# Designing a minibinder against an HMA domain-containing protein

Our target was an HMA domain-containing protein from a Deltaproteobacteria bacterium.

Target sequence: MVALNGHKQASKAEIGFETFPCEPCATEAGKLLQSLQGMIQITFDPAVERLAVFFDPKGVKIPSILATLQSFGLKPKVVSIASPIDQAAQQ

Starting minibinder: SLAEELKSLSVEELKEVAQKYGKEKGKEEQVNILIDDMEDDLDDIQKAAENGDDDLDEEEVEAKKEEAKNEYAEIIASILN

A model of the two together, with the target as the first chain:
């Protein structure tokens, strides 16, 4: 159950990859990530070759996110971490 | 590599070195978030062992804590690189 009103306490991680996943691979990886308890939103952005994940840090930790991506055969690297969610996600 | 350097450190050394590098690279807040998460995970491992929630002896508990520390060391190295 995810609150879509945009005022939850959530963390953001931006994740890069040694080789950015193709569109079918990104779709499948996104489904696995979305199944993690505490995951709020997942956005793959191929233009900058980044995955953005928004998550509740009390429900899921970054090592678990990376392990999920690694189990899919990807080689993720965390690029940045931010604590609060910006409301710009509504646009 | 930075990841191997950080993995060779104790928890206390890792915190000090990661904070130093974080300050140098303008990543101090991100490093502090990761350090806090690491300490929470290590505490959870210790508490599970003390409560008898798992069937691990003292050596296995320390190995589990070392593995968790190394996972965070690798993430911290990624942020700093």
């Amino acid at each position: 159950m995810v609150a879509l009103n945009g005022h939850k306490q959530a963390s953001k991680a931006e994740i890069g990859f040694e080789t950015f996943p193709c569109e079918p691979c990104a779709t499948e990886a996104g489904k696995l990530l979305q199944s993690l308890q505490g995951m709020i939103q997942i956005t793959f952005d191929p233009a900058v070759e980044r995955l953005a994940v928004f998550f509740d840090p009390k429900g899921v930790k970054i090592p678990s996110i990376l392990a999920t991506l690694q189990s899919f055969g990807l080689k993720p690297k965390v690029v940045s971490i931010a604590s609060p969610i910006d409301q710009a996600a509504q646009q | 590599s930075l990841a191997e350097e950080l993995k060779s450190l104790s928890v206390e050394e890792l915190k000090e070195v990661a904070q130093k590098y974080g300050k140098e690279k303008g990543k101090e807040e991100q490093v502090n978030i990761l350090i806090d998460d690491m300490e929470d995970d290590l505490d959870d491992i210790q508490k599970a062992a003390e409560n008898g929630d798992d069937d691990l002896d003292e050596e296995e508990v320390e190995a589990k804590k070392e593995e968790a520390k190394n996972e965070y060391a690798e993430i911290i190295a990624s942020i700093l690189n």

Every structure and verdict here came from computational prediction, and no affinity was measured.

## Q30N + D37M + D41H

We began with three mutations in the binder's third helix. Q30 lay against target S80 and I81 and hydrogen-bonded to the I81 backbone, while D37 and D41 only grazed target K61.

The calculation favored this candidate, and it became the incumbent, our best design so far. N30 kept the hydrogen bond, M37 reached target F55, I62 and I81, and H41 rested on target K61. That lysine also gained a salt bridge from binder D44, while binder I79 lost touch with target I81. Methionine plausibly suited this nonpolar patch better than aspartate, though the three mutations had to share the credit.

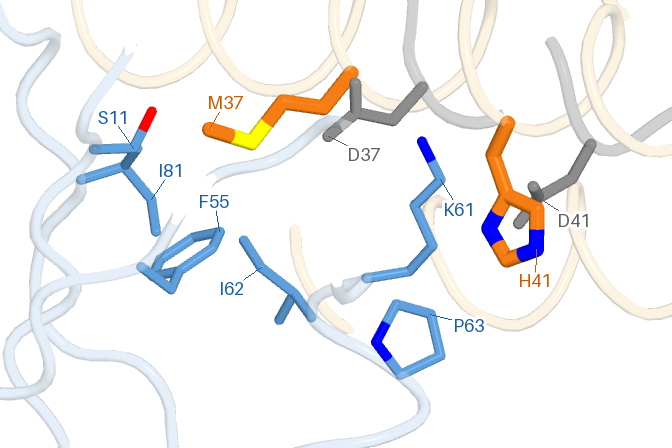
D37M and D41H near target F55, K61, I62 and I81, with old side chains in gray, new ones in orange and target residues in blue. Throughout, dashed lines are the polar contacts of just the one model drawn; a bond that most other predictions lack is treated as absent in the text.

## S78Q + I79L

Next came the fourth helix, where S78 brushed target K77 and V78, and I79 covered target V78, V79 and S80.

Predicted affinity rose, so both mutations were carried forward. Q78 lay along target K77 and made a backbone hydrogen bond with it. L79 touched only target V79, and binder M37 lost target I62. A closer fit along the target's strand may have helped, but neither mutation was made alone.

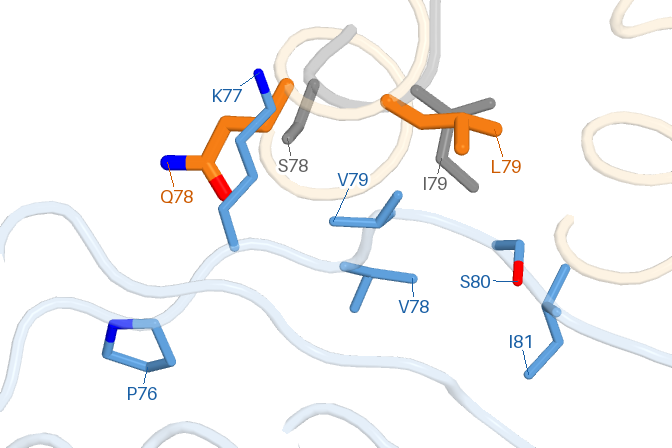
S78Q and I79L beside target K77, V78, V79 and S80.

## L34H + I75V

Binder L34 leaned on target I81, and I75 sat among target I62, P63, L66 and V78. This candidate made the first more polar and the second smaller.

It was strongly disfavored by the calculation. No reliable binding pose emerged, so we had no new contacts to inspect. Either mutation could have weakened the hydrophobic center of the interface.

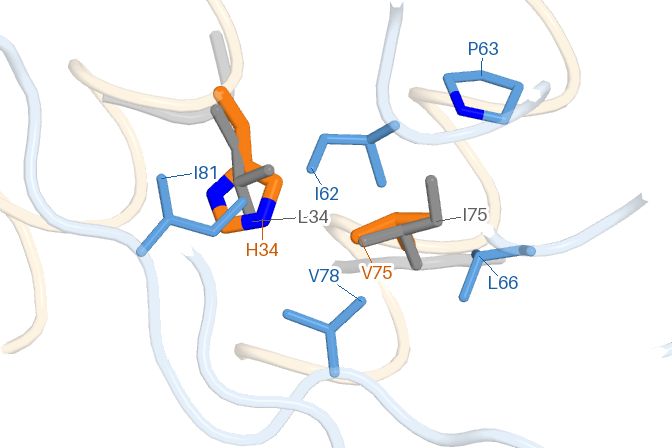
L34H and I75V with target I62, P63, L66, V78 and I81.

## D44N

Here a single mutation removed the charge from binder D44, the salt-bridge partner of target K61.

Predicted affinity was lower. N44 hardly reached the lysine, which paired with binder D40 instead. Since asparagine is about the size of aspartate, charge was the likely difference, and the substitute bridge apparently did not make up for it.

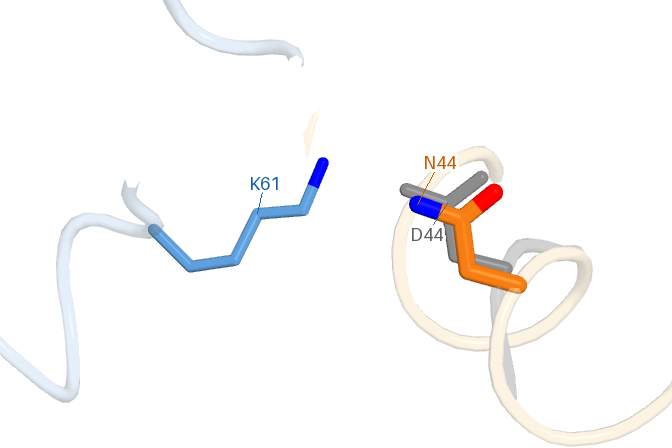
D44N next to target K61.

## N30Q + I33L + L34N

All three of these binder positions met target I81. In the incumbent, N30 bonded to its backbone and also touched target S80, I33 extended to target A82 and S83, and L34 lay against I81 alone.

Predicted affinity fell sharply, and the binder could not be placed with confidence. Glutamine had been accommodated at position 30 in the starting design, so suspicion fell on the other two mutations, especially a polar asparagine facing an isoleucine.

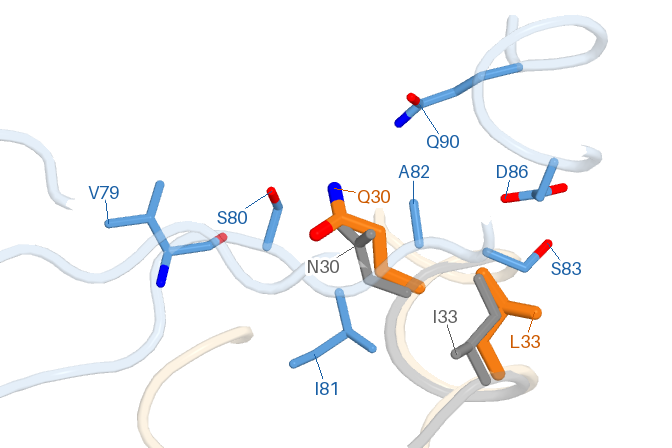
N30Q and I33L beside target S80, I81, A82 and S83.

## Q78D

We then returned to binder Q78, which lay along target K77 and shared a backbone hydrogen bond with it.

With aspartate there, predicted affinity was essentially unchanged, and the incumbent stayed. D78 still touched the lysine, but the hydrogen bond was gone and no salt bridge appeared. That bond therefore seemed dispensable.

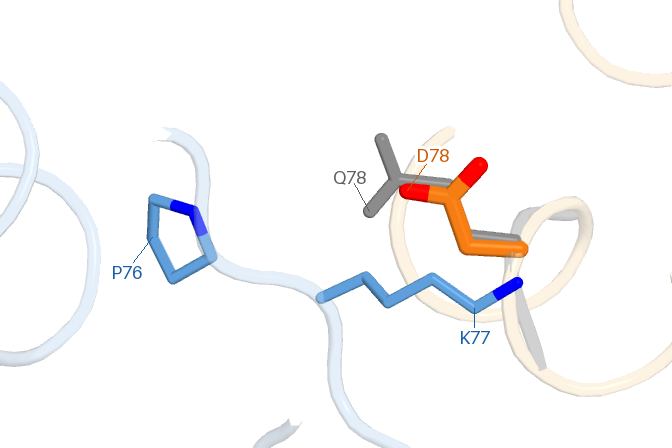
Q78D near target P76 and K77.

## D40E + D44E + E71M

Binder D40 had no lasting partner on the target, D44 paired with target K61, and E71 rested on target P63.

The calculation disfavored the combination. Yet E40 gained a salt bridge to target K58, E44 kept the one to K61, and M71 still touched P63. The only loss was the packing of binder N30 on target I81. These contacts did not readily explain the result, but they showed that an added salt bridge was no guarantee of progress.

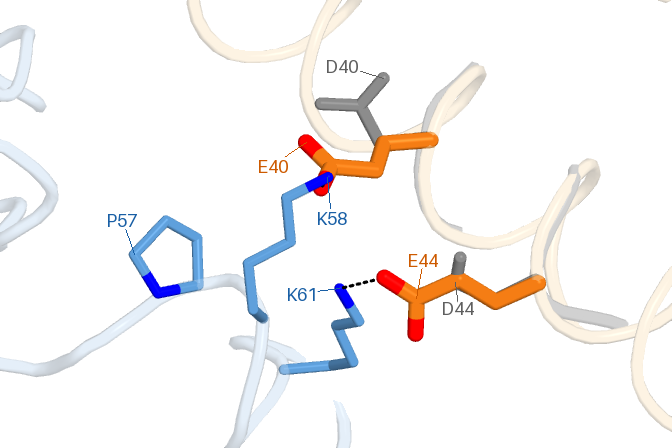
D40E and D44E with target P57, K58 and K61.

## N30Q + L79A

This candidate restored glutamine at binder position 30, where asparagine met target S80 and I81, and shortened L79, which touched target V79.

It came out with lower predicted affinity. Q30 reproduced the asparagine's contacts, hydrogen bond included, whereas A79 had no persistent contact with the target. Binder M37 regained target I62, but the lost cover over target V79 was the likeliest cost.

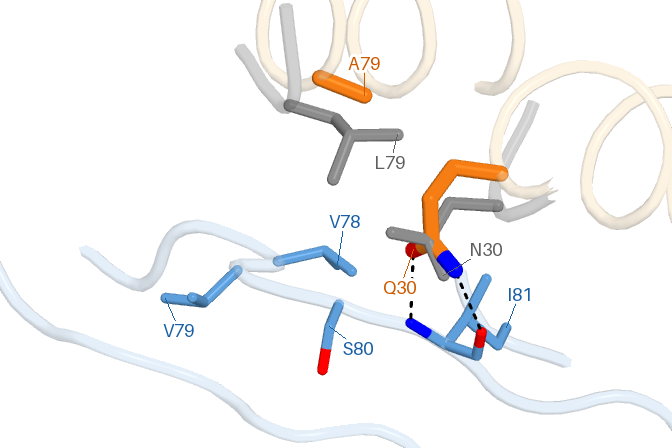
N30Q and L79A along target V78, V79, S80 and I81.

## D44Y + Y72F

Now a tyrosine replaced D44, the partner of target K61, while binder Y72, which lay on target P63, lost its hydroxyl.

The calculation strongly disfavored the pair and produced no dependable pose. Losing the charge at position 44 had already proved costly, and a bulky ring may have added to that. We could not separate out the effect of Y72F.

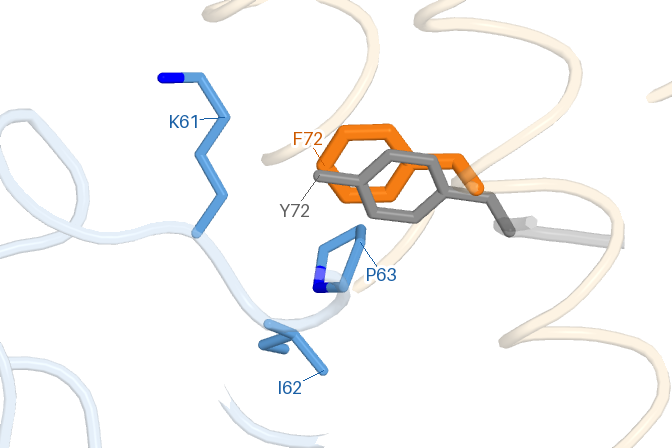
Y72F near target K61, I62 and P63.

## M37Q

In the incumbent, binder M37 touched target F55 and I81. Glutamine offered similar length with a polar tip.

Predicted affinity dropped. Q37 left those residues to hydrogen-bond with target S11 and touch target P57. Binder D40 picked up a salt bridge to target K58, while N30 lost its packing on target S80 and I81. The new polar contacts seemed a poor trade for hydrophobic ones, which supported a role for methionine in the first candidate's gain.

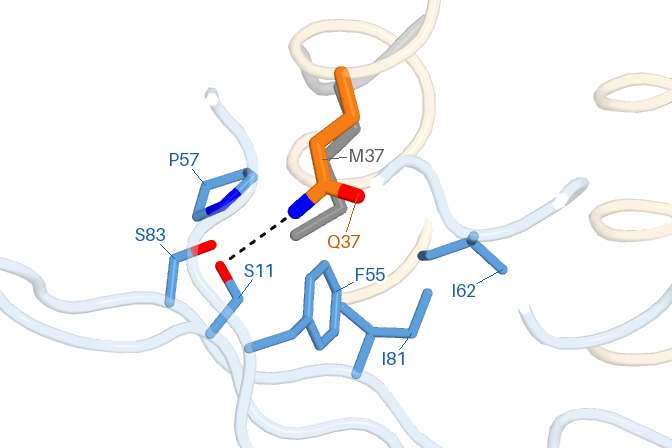
M37Q among target S11, F55, P57 and I81.

## L34W + D40W + H41F

Three aromatic side chains went into the third helix together. They replaced L34 on target I81, H41 on target K61, and D40, which had no regular target contact.

Predicted affinity was far lower, with no trustworthy pose. So much bulk may have kept the helix from seating, though we could not blame any one ring.

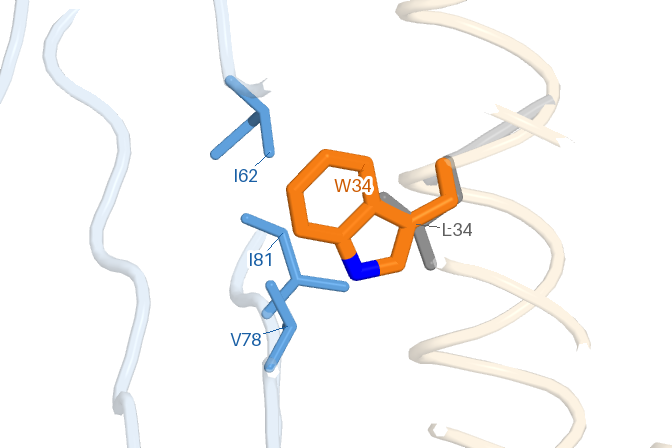
L34W overlaid on the earlier design's pose, with target I62, V78 and I81.

## I33L + L79K + N81A

Binder I33 spanned target I81, A82 and S83, and L79 met target V79. The binder's last residue, N81, only skimmed target K77.

This candidate was heavily disfavored by the calculation. L33 no longer reached target S83, K79 traded packing for a hydrogen bond to the target V79 backbone, and A81 made no stable contact. Although binder M37 regained target I62, I75 lost target I62 and P63, and Q78 stopped packing on target K77. The fourth helix had apparently loosened, perhaps because lysine suited the nonpolar site poorly.

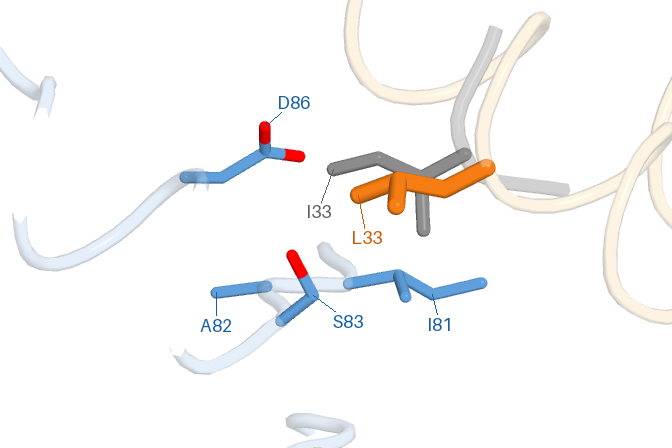
I33L beside target I81, A82 and S83.

## E71N + I75F + L79F

Along the fourth helix, E71 touched target P63, I75 nestled among target I62, P63, L66 and V78, and L79 met target V79.

The three mutations brought a steep fall in predicted affinity, and the pose was uncertain. Phenylalanine is hydrophobic too, so we might suspect shape, with two rigid rings crowding a surface that had accommodated aliphatic side chains.

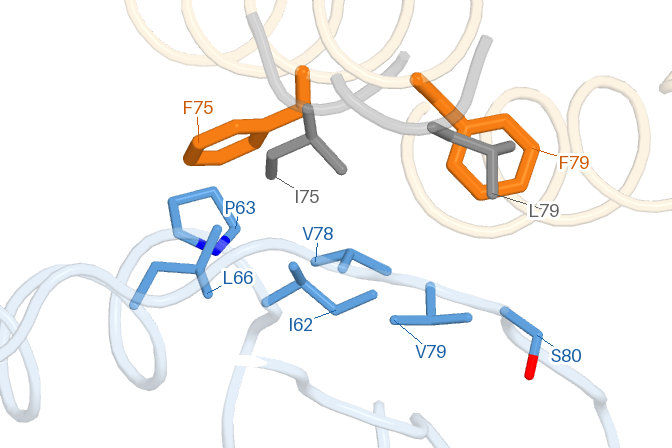
I75F and L79F with target I62, P63, L66, V78 and V79.

## D44N + I75W

Here D44, paired with target K61, was neutralized again, and tryptophan replaced I75 in the patch formed by target I62, P63, L66 and V78.

Predicted affinity was much lower. The binder adopted a different pose, with N44 making no consistent target contact. W75 lay against target C25, E28, L32 and L74 and hydrogen-bonded to the backbone of target F72. D44N alone had caused no such move, suggesting that tryptophan did not fit the original site.

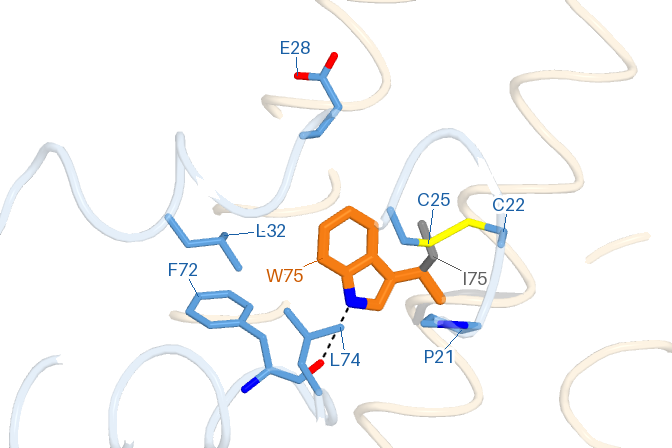
I75W in an overlay of the two designs, with target C25, E28, L32, F72 and L74.

## N30F

Binder N30 touched target S80 and I81 and hydrogen-bonded to the I81 backbone, something a phenylalanine side chain cannot do.

The mutation was favored by the calculation and gave us a new incumbent. F30 packed against the same residues without the bond. A broad nonpolar face was probably worth more here than a hydrogen bond for which water could compete.

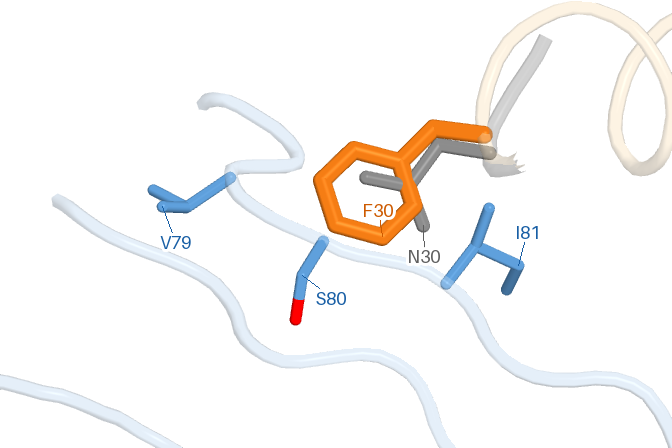
N30F against target V79, S80 and I81.

## F30L + I33R + E71I

In this incumbent, F30 covered target S80 and I81, I33 met target I81, A82 and S83, and E71 touched target P63.

Changing all three lowered predicted affinity greatly. L30 lost target S80, and R33 lost target A82 while gaining a hydrogen bond to S83. I71 stayed on target P63, which gained binder H41 but lost I75, and Q78 lost its backbone bond to target K77. Poorer nonpolar coverage around target I81 may have unsettled both helices.

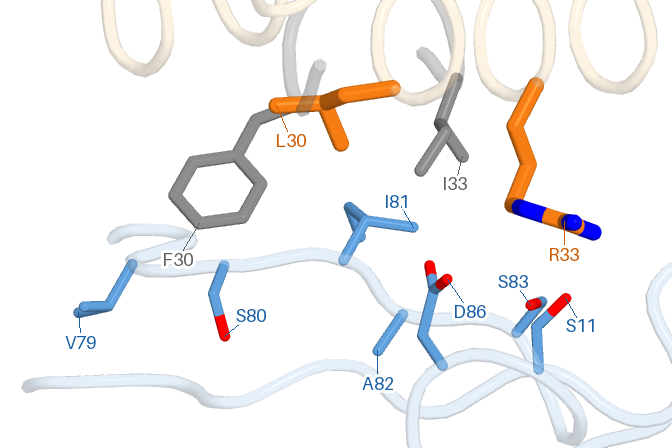
F30L and I33R near target S80, I81, A82 and S83.

## I75L

This time binder I75 changed alone, to its isomer leucine. The isoleucine had contacted target I62, P63, L66 and V78.

The calculation disfavored it by a wide margin. L75 kept the other partners but missed target V78. Binder F30 also lost target I81, L79 lost target V79, and Q78 lost its bond to target K77, although M37 regained target I62. With size and hydrophobicity nearly equal, the position of the branch appeared to govern how the binder sat against the strand.

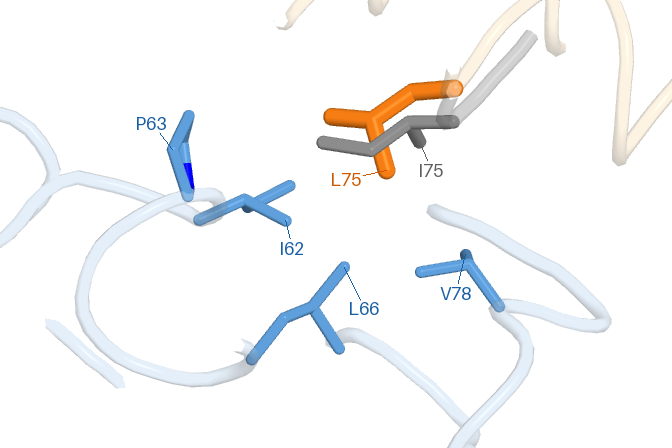
I75L among target I62, P63, L66 and V78.

## I33V

Valine shortened binder I33 by one carbon where it met target I81, A82 and S83.

Predicted affinity stayed about level, and the incumbent was retained. V33 kept the same partners, though binder I75 lost target I62. Preserving the branch at the beta carbon may have been enough here.

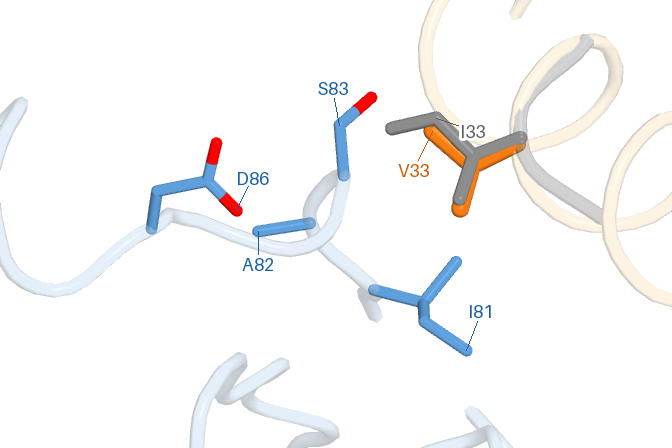
I33V beside target I81, A82 and S83.

## What this target wanted

The best design was the N30F candidate, which differed from the start by Q30F + D37M + D41H + S78Q + I79L. Its interface was modelled with confidence, and its predicted affinity was far higher than the starting design's.

Final minibinder: SLAEELKSLSVEELKEVAQKYGKEKGKEEFVNILIDMMEDHLDDIQKAAENGDDDLDEEEVEAKKEEAKNEYAEIIAQLLN

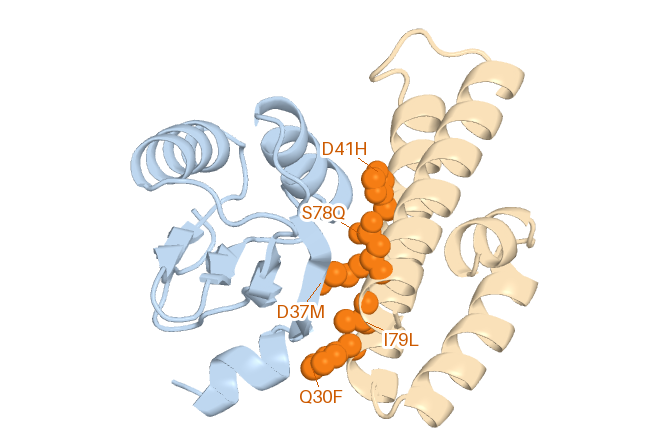
The final complex, with the target in pale blue, the binder in pale orange and side chains that differ from the start as orange spheres.

The predictions favored a closely fitted hydrophobic interface. Around target I81, that meant binder F30, L34 and M37, with isoleucine or valine at position 33. Against target I62, P63, L66 and V78, they favored isoleucine at binder position 75, where every candidate with a replacement fared far worse. Beside these, binder L79 covered target V79, and E71 and Y72 rested on target P63, though none of the three was changed alone.

At the edge, the calculation preferred a negative charge at binder position 44 for target K61, with H41 alongside, and accepted either glutamine or aspartate at position 78. Binder E29 remained near the like-charged target D86, a possible repulsion that was never explored.

The predictions argued against reshaping I75, crowding the interface with several large rings, and trading nonpolar packing for hydrogen bonds or extra salt bridges.